# Designing a Minibinder Against a Helix-Turn-Helix Domain

The target is a helix-turn-helix domain-containing protein from Planctomycetota, and the chain used here may be only one domain of it. Helix-turn-helix domains are best known for binding DNA. The binder is a minibinder of 79 residues.

Target sequence: MNAWKRWLMQNNADNKLLLNVREAAGLLGISRSFLYELTAKPDFPVPPIQIGAKIMFNKRKWLKWIEMDCPKTREKFEQLQKVGK

Starting binder sequence: SKYEELFELLLAVGEAALNNGNSPREIIRAIKQALKSEGYPVSETVEKILEEGFASEDISPEEIEETVMKVVEAVAAEQ

Structure prediction before any mutation:
Amino acid sequence: MNAWKRWLMQNNADNKLLLNVREAAGLLGISRSFLYELTAKPDFPVPPIQIGAKIMFNKRKWLKWIEMDCPKTREKFEQLQKVGK
Amino acid sequence: SKYEELFELLLAVGEAALNNGNSPREIIRAIKQALKSEGYPVSETVEKILEEGFASEDISPEEIEETVMKVVEAVAAEQ
């Protein structure tokens, strides 16, 4: 196992790479019901990841979306990431 | 690197699916969706790696890690 793989295993053991619906809604200060409505839109900037019957979100991307003032569309979010880093 | 981040994400998704008791088909679907959500194509090579890595109904965490590693290596080679 190389150093890159070892580093990733250590960070994955903390299990902080995915947000469930409750966690994602909590970061926005909104209800779970509103989060489901918001994220069901096909152009929502952070696509939900379907894991069986549950949805989850990439935590780093969710936090970045918030940092960029919650752009309304995926196209706008992607544009801001290319310019702003 | 962005491939280190991709590996971390796909591994977390596969492990979450396994811990949920999801079927091999559901695990494959979840990993493919996570890959697409990061802007990477799901090539025929990636499809084959996933199908072969999760062919058994008795999937271990070690098999998930091995398969995800191969997926990330294939994605990196295809860029």

The site on the target is a mostly greasy patch with a charged rim. Strand residues I49, Q50, I51 and M56 form its middle, loop residues L17, L18, P47, P48, G52 and N58 surround them, and helix residues R60 and K61 supply positive charge.

The starting binder meets this site mainly with helices 1 and 2. On helix 1, L9 rests against target N58, A12 against L17 and L18, and V13 against L18, I49 and I51, while E5 and E8 form salt bridges with R60. On helix 2, A30 sits on I51, A34 on I49, and E38 pairs with K61. At the edge, F7 and M69 reach target W4.

Every structure and every verdict on binding below is computed; none has been measured. Each mutant is compared with the current lead, the best design so far.

## 1. E4→D

E4 lies near the start of helix 1, where it only grazes target W7. The swap keeps the negative charge and shortens the side chain. The mutant is predicted to be neutral, so the starting design remains the current lead. D4 has no lasting contact with the target. Little was touched here before, which probably explains why little changes.

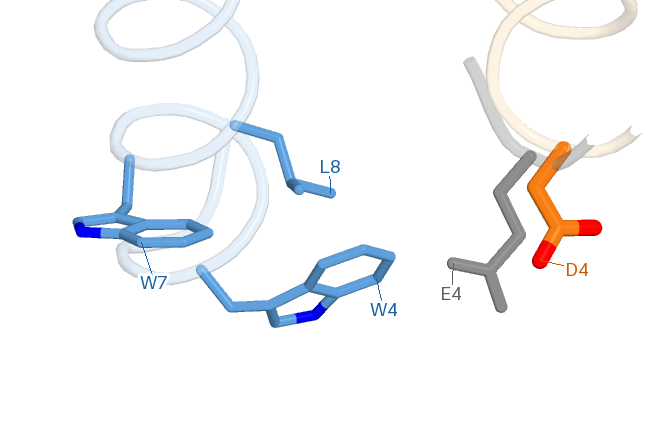
Close-up of E4→D with target residues W4, W7 and L8; old side chain gray, new one orange, target blue. Only one of the repeated predictions is pictured each time, with dashes for its possible hydrogen bonds; the text follows the consensus of the predictions, so the two can differ.

## 2. E8→L

E8, also on helix 1, forms a salt bridge with target R60. The swap replaces its charge with a greasy side chain. By the score, the mutant is level with the current lead, which stays in place. L8 gives up the salt bridge and lies against target W7 instead. A nonpolar contact with an aromatic ring may roughly offset the lost charge pair.

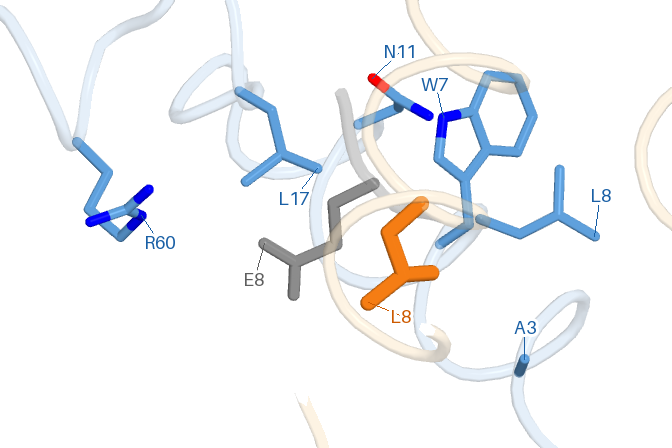
Close-up of E8→L with target residues A3, W7, L8, N11, L17 and R60.

## 3. S37→A

S37 sits on helix 2 against target P47, and its backbone hydrogen-bonds to K61. The swap removes the side chain's hydroxyl. The mutant is a better predicted binder and becomes the current lead. A37 still rests on P47, though the backbone bond to K61 is no longer listed. A plausible reason is that a small nonpolar side chain suits proline better than a polar one.

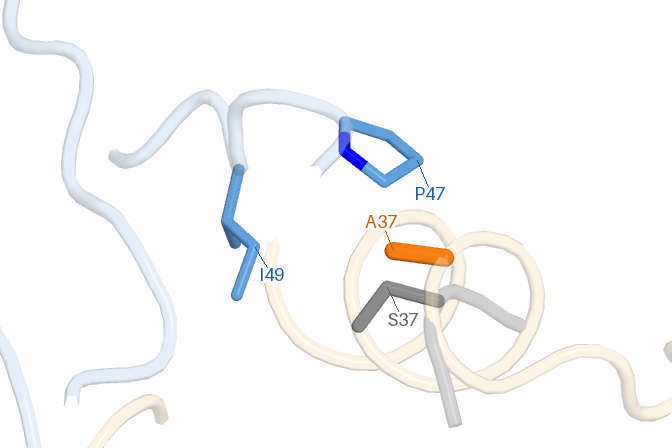
Close-up of S37→A with target residues P47 and I49.

## 4. A30→E

A30, on helix 2, sits against target I51. The swap brings in a longer, charged side chain. This mutant is inferior by the score, and the current lead is kept. E30 touches Q50 and I51, and its side chain hydrogen-bonds to the backbone of G52. More contacts do not bring a better prediction here, perhaps because the space beside I51 suits a small residue.

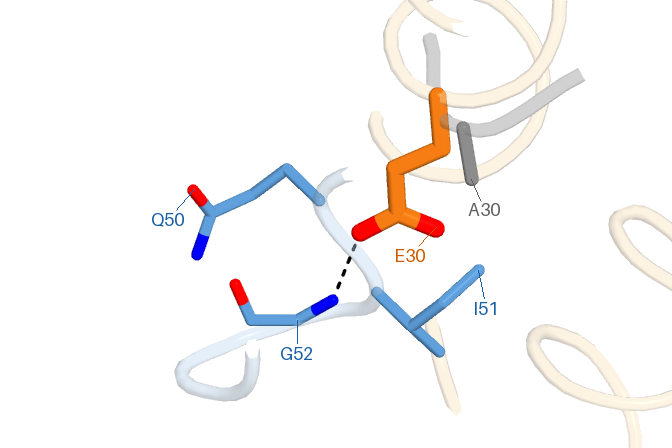
Close-up of A30→E with target residues Q50, I51 and G52.

## 5. F7→Y and E8→Y

Both swaps are on helix 1. In the current lead F7 has no lasting target contact, while E8 holds its salt bridge with R60. The pair is predicted to be neutral, and the lead does not change. Y7 brushes target W4 and Y8 lies against it, with the salt bridge gone. As with E8→L, contact with an aromatic ring may make up for the missing charge, though two swaps are mixed here.

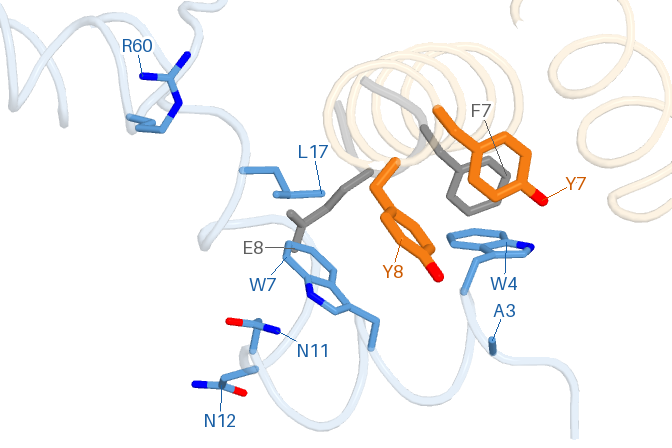
Close-up of F7→Y and E8→Y with target residues A3, W4, W7, N11, N12, L17 and R60.

## 6. L9→A

L9 faces the target from helix 1 and rests against N58. The swap trims it to a much smaller nonpolar side chain. The result is a poorer predicted binder, so the current lead stands. A9 only skims N58. Elsewhere, V13 and A30 lose I51 and A34 loses I49, while E4 and E5 gain contacts with W4 and W7. The likely cause is lost greasy bulk at position 9.

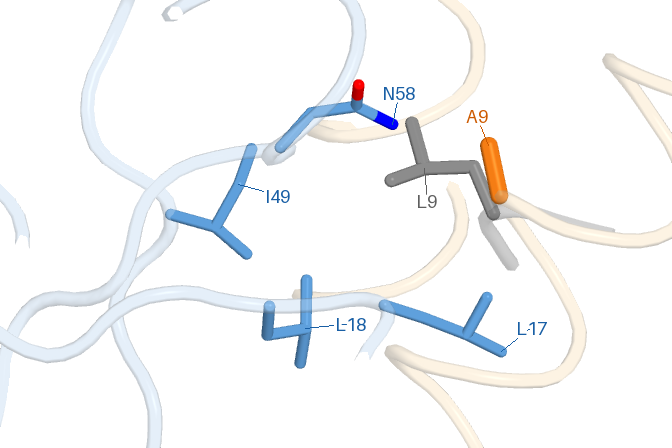
Close-up of L9→A with target residues L17, L18, I49 and N58.

## 7. L9→N

The same leucine, still against target N58, is now exchanged for a polar side chain. The mutant is predicted to be strongly deleterious and is set aside. The model no longer places the binder reliably, so no new contacts can be read. Asparagine lacks leucine's greasy character, which probably matters on so nonpolar a patch.

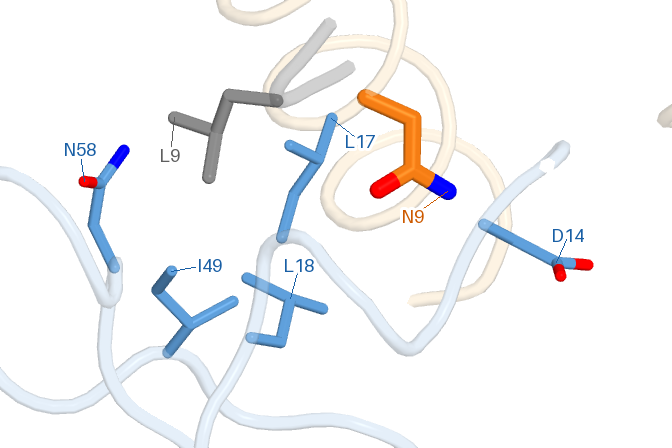
Close-up of L9→N with target residues D14, L17, L18, I49 and N58.

## 8. F7→V and A30→Q

F7 on helix 1 has no lasting target contact, and A30 on helix 2 sits on I51. Together the swaps give a mutant inferior by the score, and the current lead is retained. V7 still touches nothing steadily. Q30 keeps I51, and its side chain hydrogen-bonds to the backbone of G52, but V13 and A34 lose I49 and E38 loses its salt bridge with K61. The larger residue at 30 may be to blame, though the pair does not prove it.

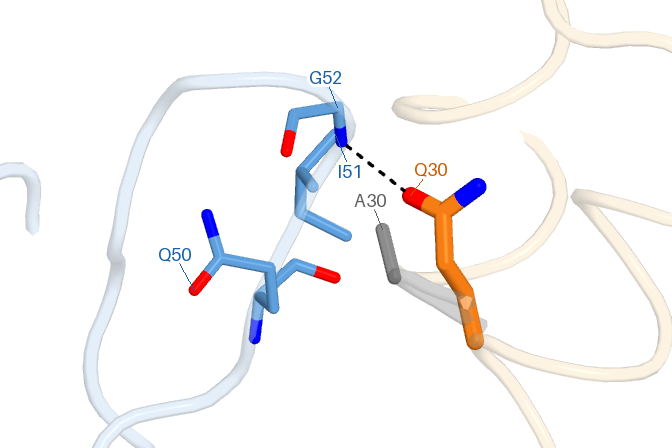
Close-up of A30→Q with target residues Q50, I51 and G52.

## 9. N22→G and E38→P

N22, in a loop, lightly touches target I51 and G52. E38, on helix 2, hydrogen-bonds to N58 and forms a salt bridge with K61. With both swapped, the mutant is a far poorer predicted binder, and the lead is unchanged. Neither new residue has a dependable position. Losing the negative charge opposite K61 is a likely factor, but N22→G cannot be ruled out as another.

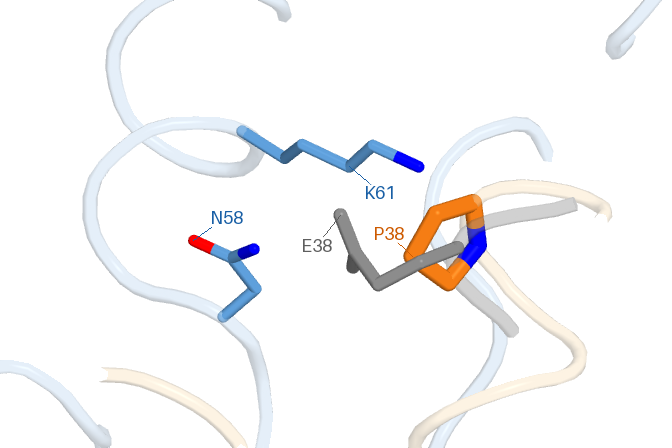
Close-up of E38→P, laid onto the earlier design's pose, with target residues N58 and K61.

## 10. E4→Q and A30→M

E4 has no lasting target contact in the current lead, while A30 rests on I51. The double mutant is predicted to be strongly deleterious, and the lead carries on. Q4 still makes no steady contact. M30 touches I51 and G52, yet the whole binder shifts: V13 loses L18 and I49, while L9 gains I49. The size of methionine beside I51 is the likelier cause, with E4→Q not excluded.

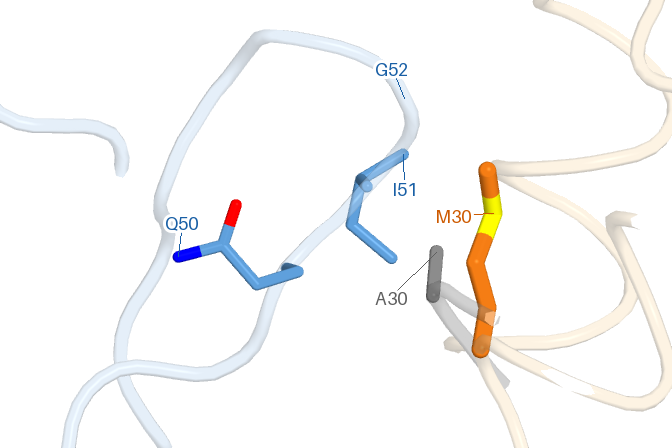
Close-up of A30→M with target residues Q50, I51 and G52.

## 11. E38→L

E38, with its hydrogen bond to N58 and salt bridge with K61, is swapped here on its own. Leucine is of similar size but uncharged. The mutant is far inferior by the score, so the current lead holds. The predicted placement is too uncertain to yield contacts. A greasy side chain cannot pair with lysine's positive charge, which is the probable reason.

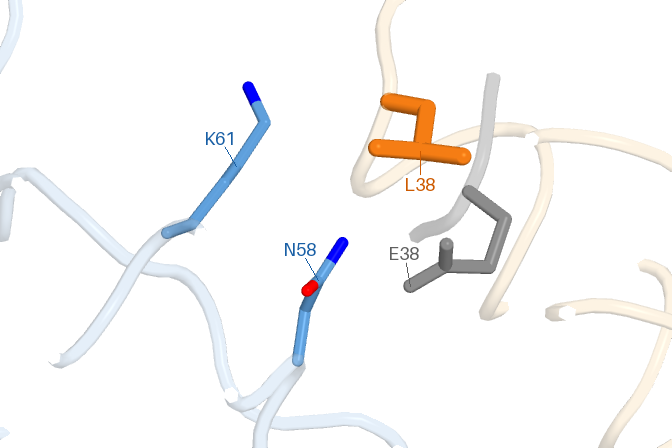
Close-up of E38→L with target residues N58 and K61.

## 12. E65→P

E65 is on helix 4 and has no lasting contact with the target. The mutant is predicted to be neutral, leaving the current lead as it was. P65 now rests against target W4. That added contact makes no visible difference to the prediction, and the contacts do not show why.

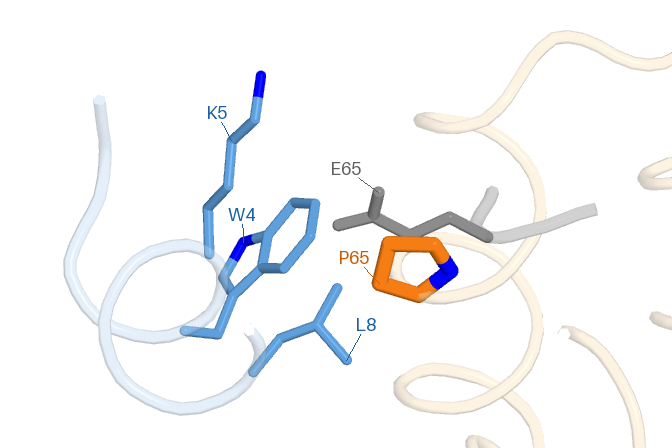
Close-up of E65→P with target residues W4, K5 and L8.

## 13. A16→T and N22→L

A16, on helix 1, skims target L18 and I51. N22, in the loop, skims I51 and G52. With both swapped, the mutant is superior by the score and becomes the current lead. T16 sits against I51, and L22 against I51 and G52. L9 also gains I49 and E38 touches K61 more closely, while Q33 loses its hydrogen bond to the backbone of Q50. Extra nonpolar contact around I51 is a reasonable explanation, but the two swaps cannot be credited separately.

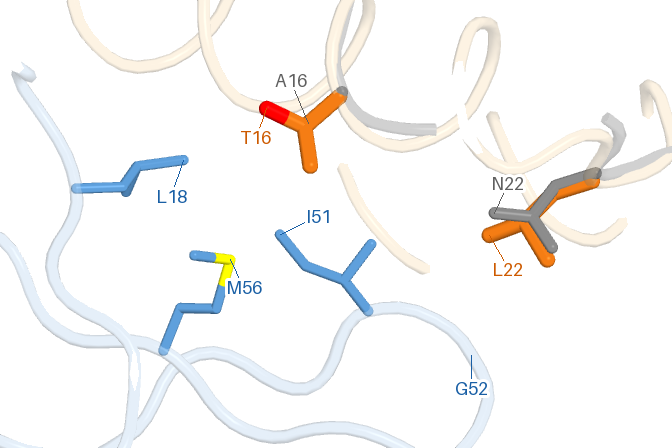
Close-up of A16→T and N22→L, the old binder laid onto the new pose, with target residues L18, I51, G52 and M56.

## 14. L9→Q and A12→V

In the current lead L9 rests against I49 and N58, and A12 against L17 and L18, all from helix 1. The double mutant is a far poorer predicted binder and is not carried forward. No trustworthy contacts remain for either residue. A polar side chain at 9 fits the earlier pattern at that position, but the part played by A12→V is unknown.

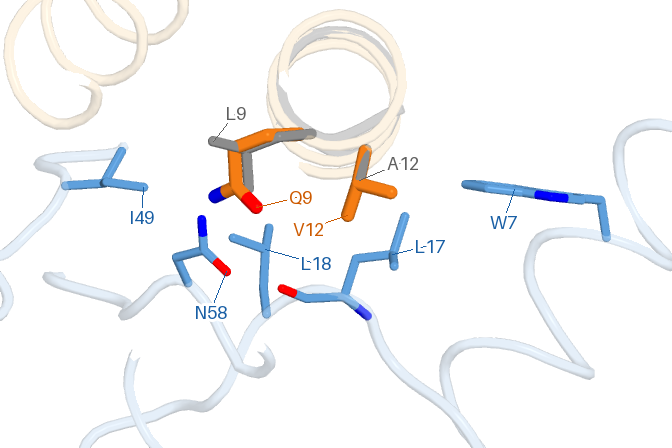
Close-up of L9→Q and A12→V, laid onto the earlier design's pose, with target residues W7, L17, L18, I49 and N58.

## 15. A30→Y

A30, still seated on I51, is exchanged for a large aromatic residue. The swap is predicted to be strongly deleterious, and the current lead remains. The model gives Y30 no reliable position. Its bulk is the simplest explanation, in keeping with the other larger residues tried here.

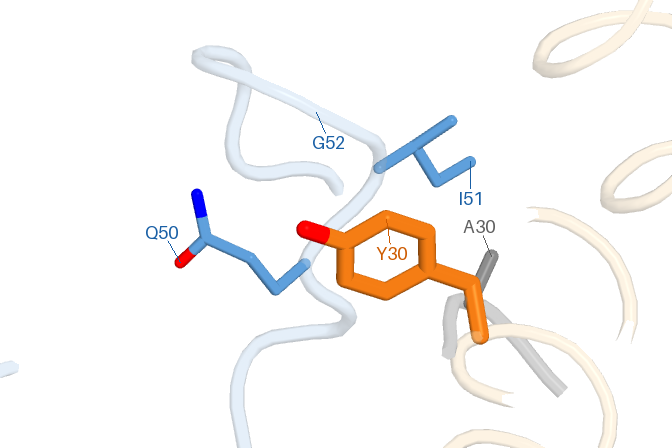
Close-up of A30→Y with target residues Q50, I51 and G52.

## 16. Q33→S

Q33, on helix 2, lies against target Q50. The swap gives a shorter side chain that is still polar. This mutant is a better predicted binder and takes over as the current lead. S33 keeps touching Q50, and its side chain hydrogen-bonds to that residue's backbone. A37 also regains P47 and its backbone bond to K61. A compact polar group seems to suit this spot.

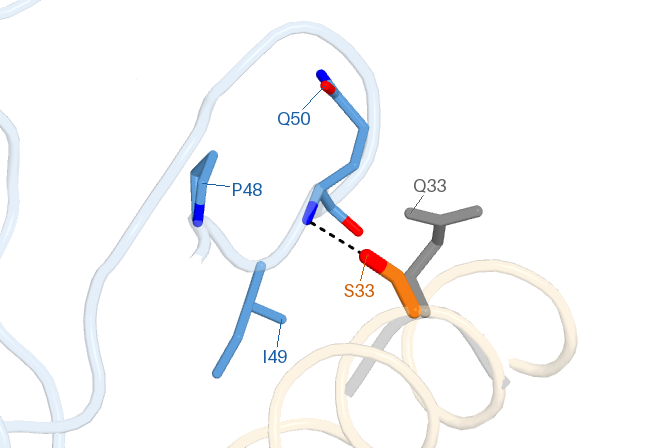
Close-up of Q33→S with target residues P48, I49 and Q50.

## 17. T16→V and P61→E

T16 on helix 1 skims target L18, I51 and M56, while P61 on helix 4 has no lasting contact. The double mutant is predicted to be neutral, and the current lead is kept. V16 rests against I51, and E61 still touches nothing steadily. Threonine and valine are close in size, which may be why the exchange matters little.

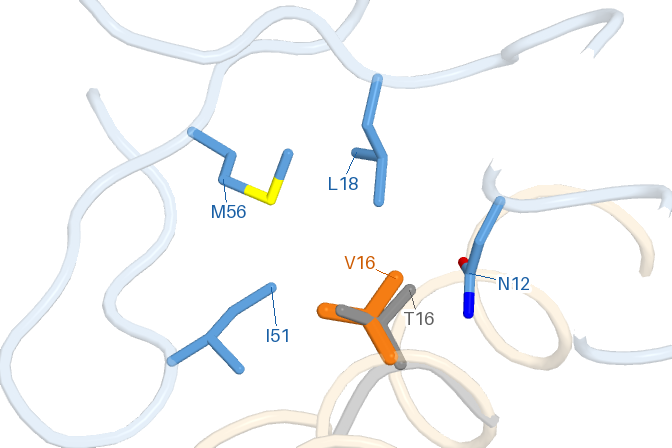
Close-up of T16→V, the old binder laid onto the new pose, with target residues N12, L18, I51 and M56.

## The final design

The best design overall is the Q33→S mutant, which also carries S37→A, A16→T and N22→L. It is predicted to be a far better binder than the starting design, with a confidently modelled interface.

Final binder sequence: SKYEELFELLLAVGETALNNGLSPREIIRAIKSALKAEGYPVSETVEKILEEGFASEDISPEEIEETVMKVVEAVAAEQ

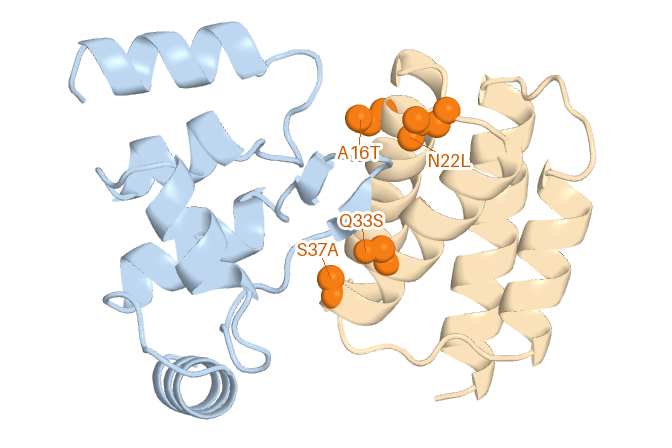
The whole final complex, target pale blue and binder pale orange, with the side chains that differ from the start shown as orange spheres.

## What this target wants from a binder

The predictions favor a greasy helix 1 and a helix 2 that stays small where it crosses the strands. Position 9 calls for leucine: alanine is worse, asparagine much worse, and glutamine also fails, though alongside A12→V. A12 and V13 cover L17, L18, I49 and I51, but neither is tested alone.

Position 30 calls for alanine against I51. Glutamate and tyrosine fail there alone, and glutamine and methionine fail in company, so larger side chains are best avoided even when they add contacts. Position 37 favors alanine over serine beside P47, and position 33 favors serine over glutamine beside Q50.

Position 38 calls for a negative charge facing K61. Leucine fails there alone, and proline fails alongside N22→G. By contrast, the salt bridge from E8 to R60 appears replaceable, since leucine alone, or tyrosine together with F7→Y, leaves the prediction unchanged.

Around I51, leucine at 22 and threonine at 16 help as a pair, with their shares unresolved. The swaps tried near W4 and W7 at the edge bring no predicted gain, so the predictions favor attention to the central patch and to K61 first.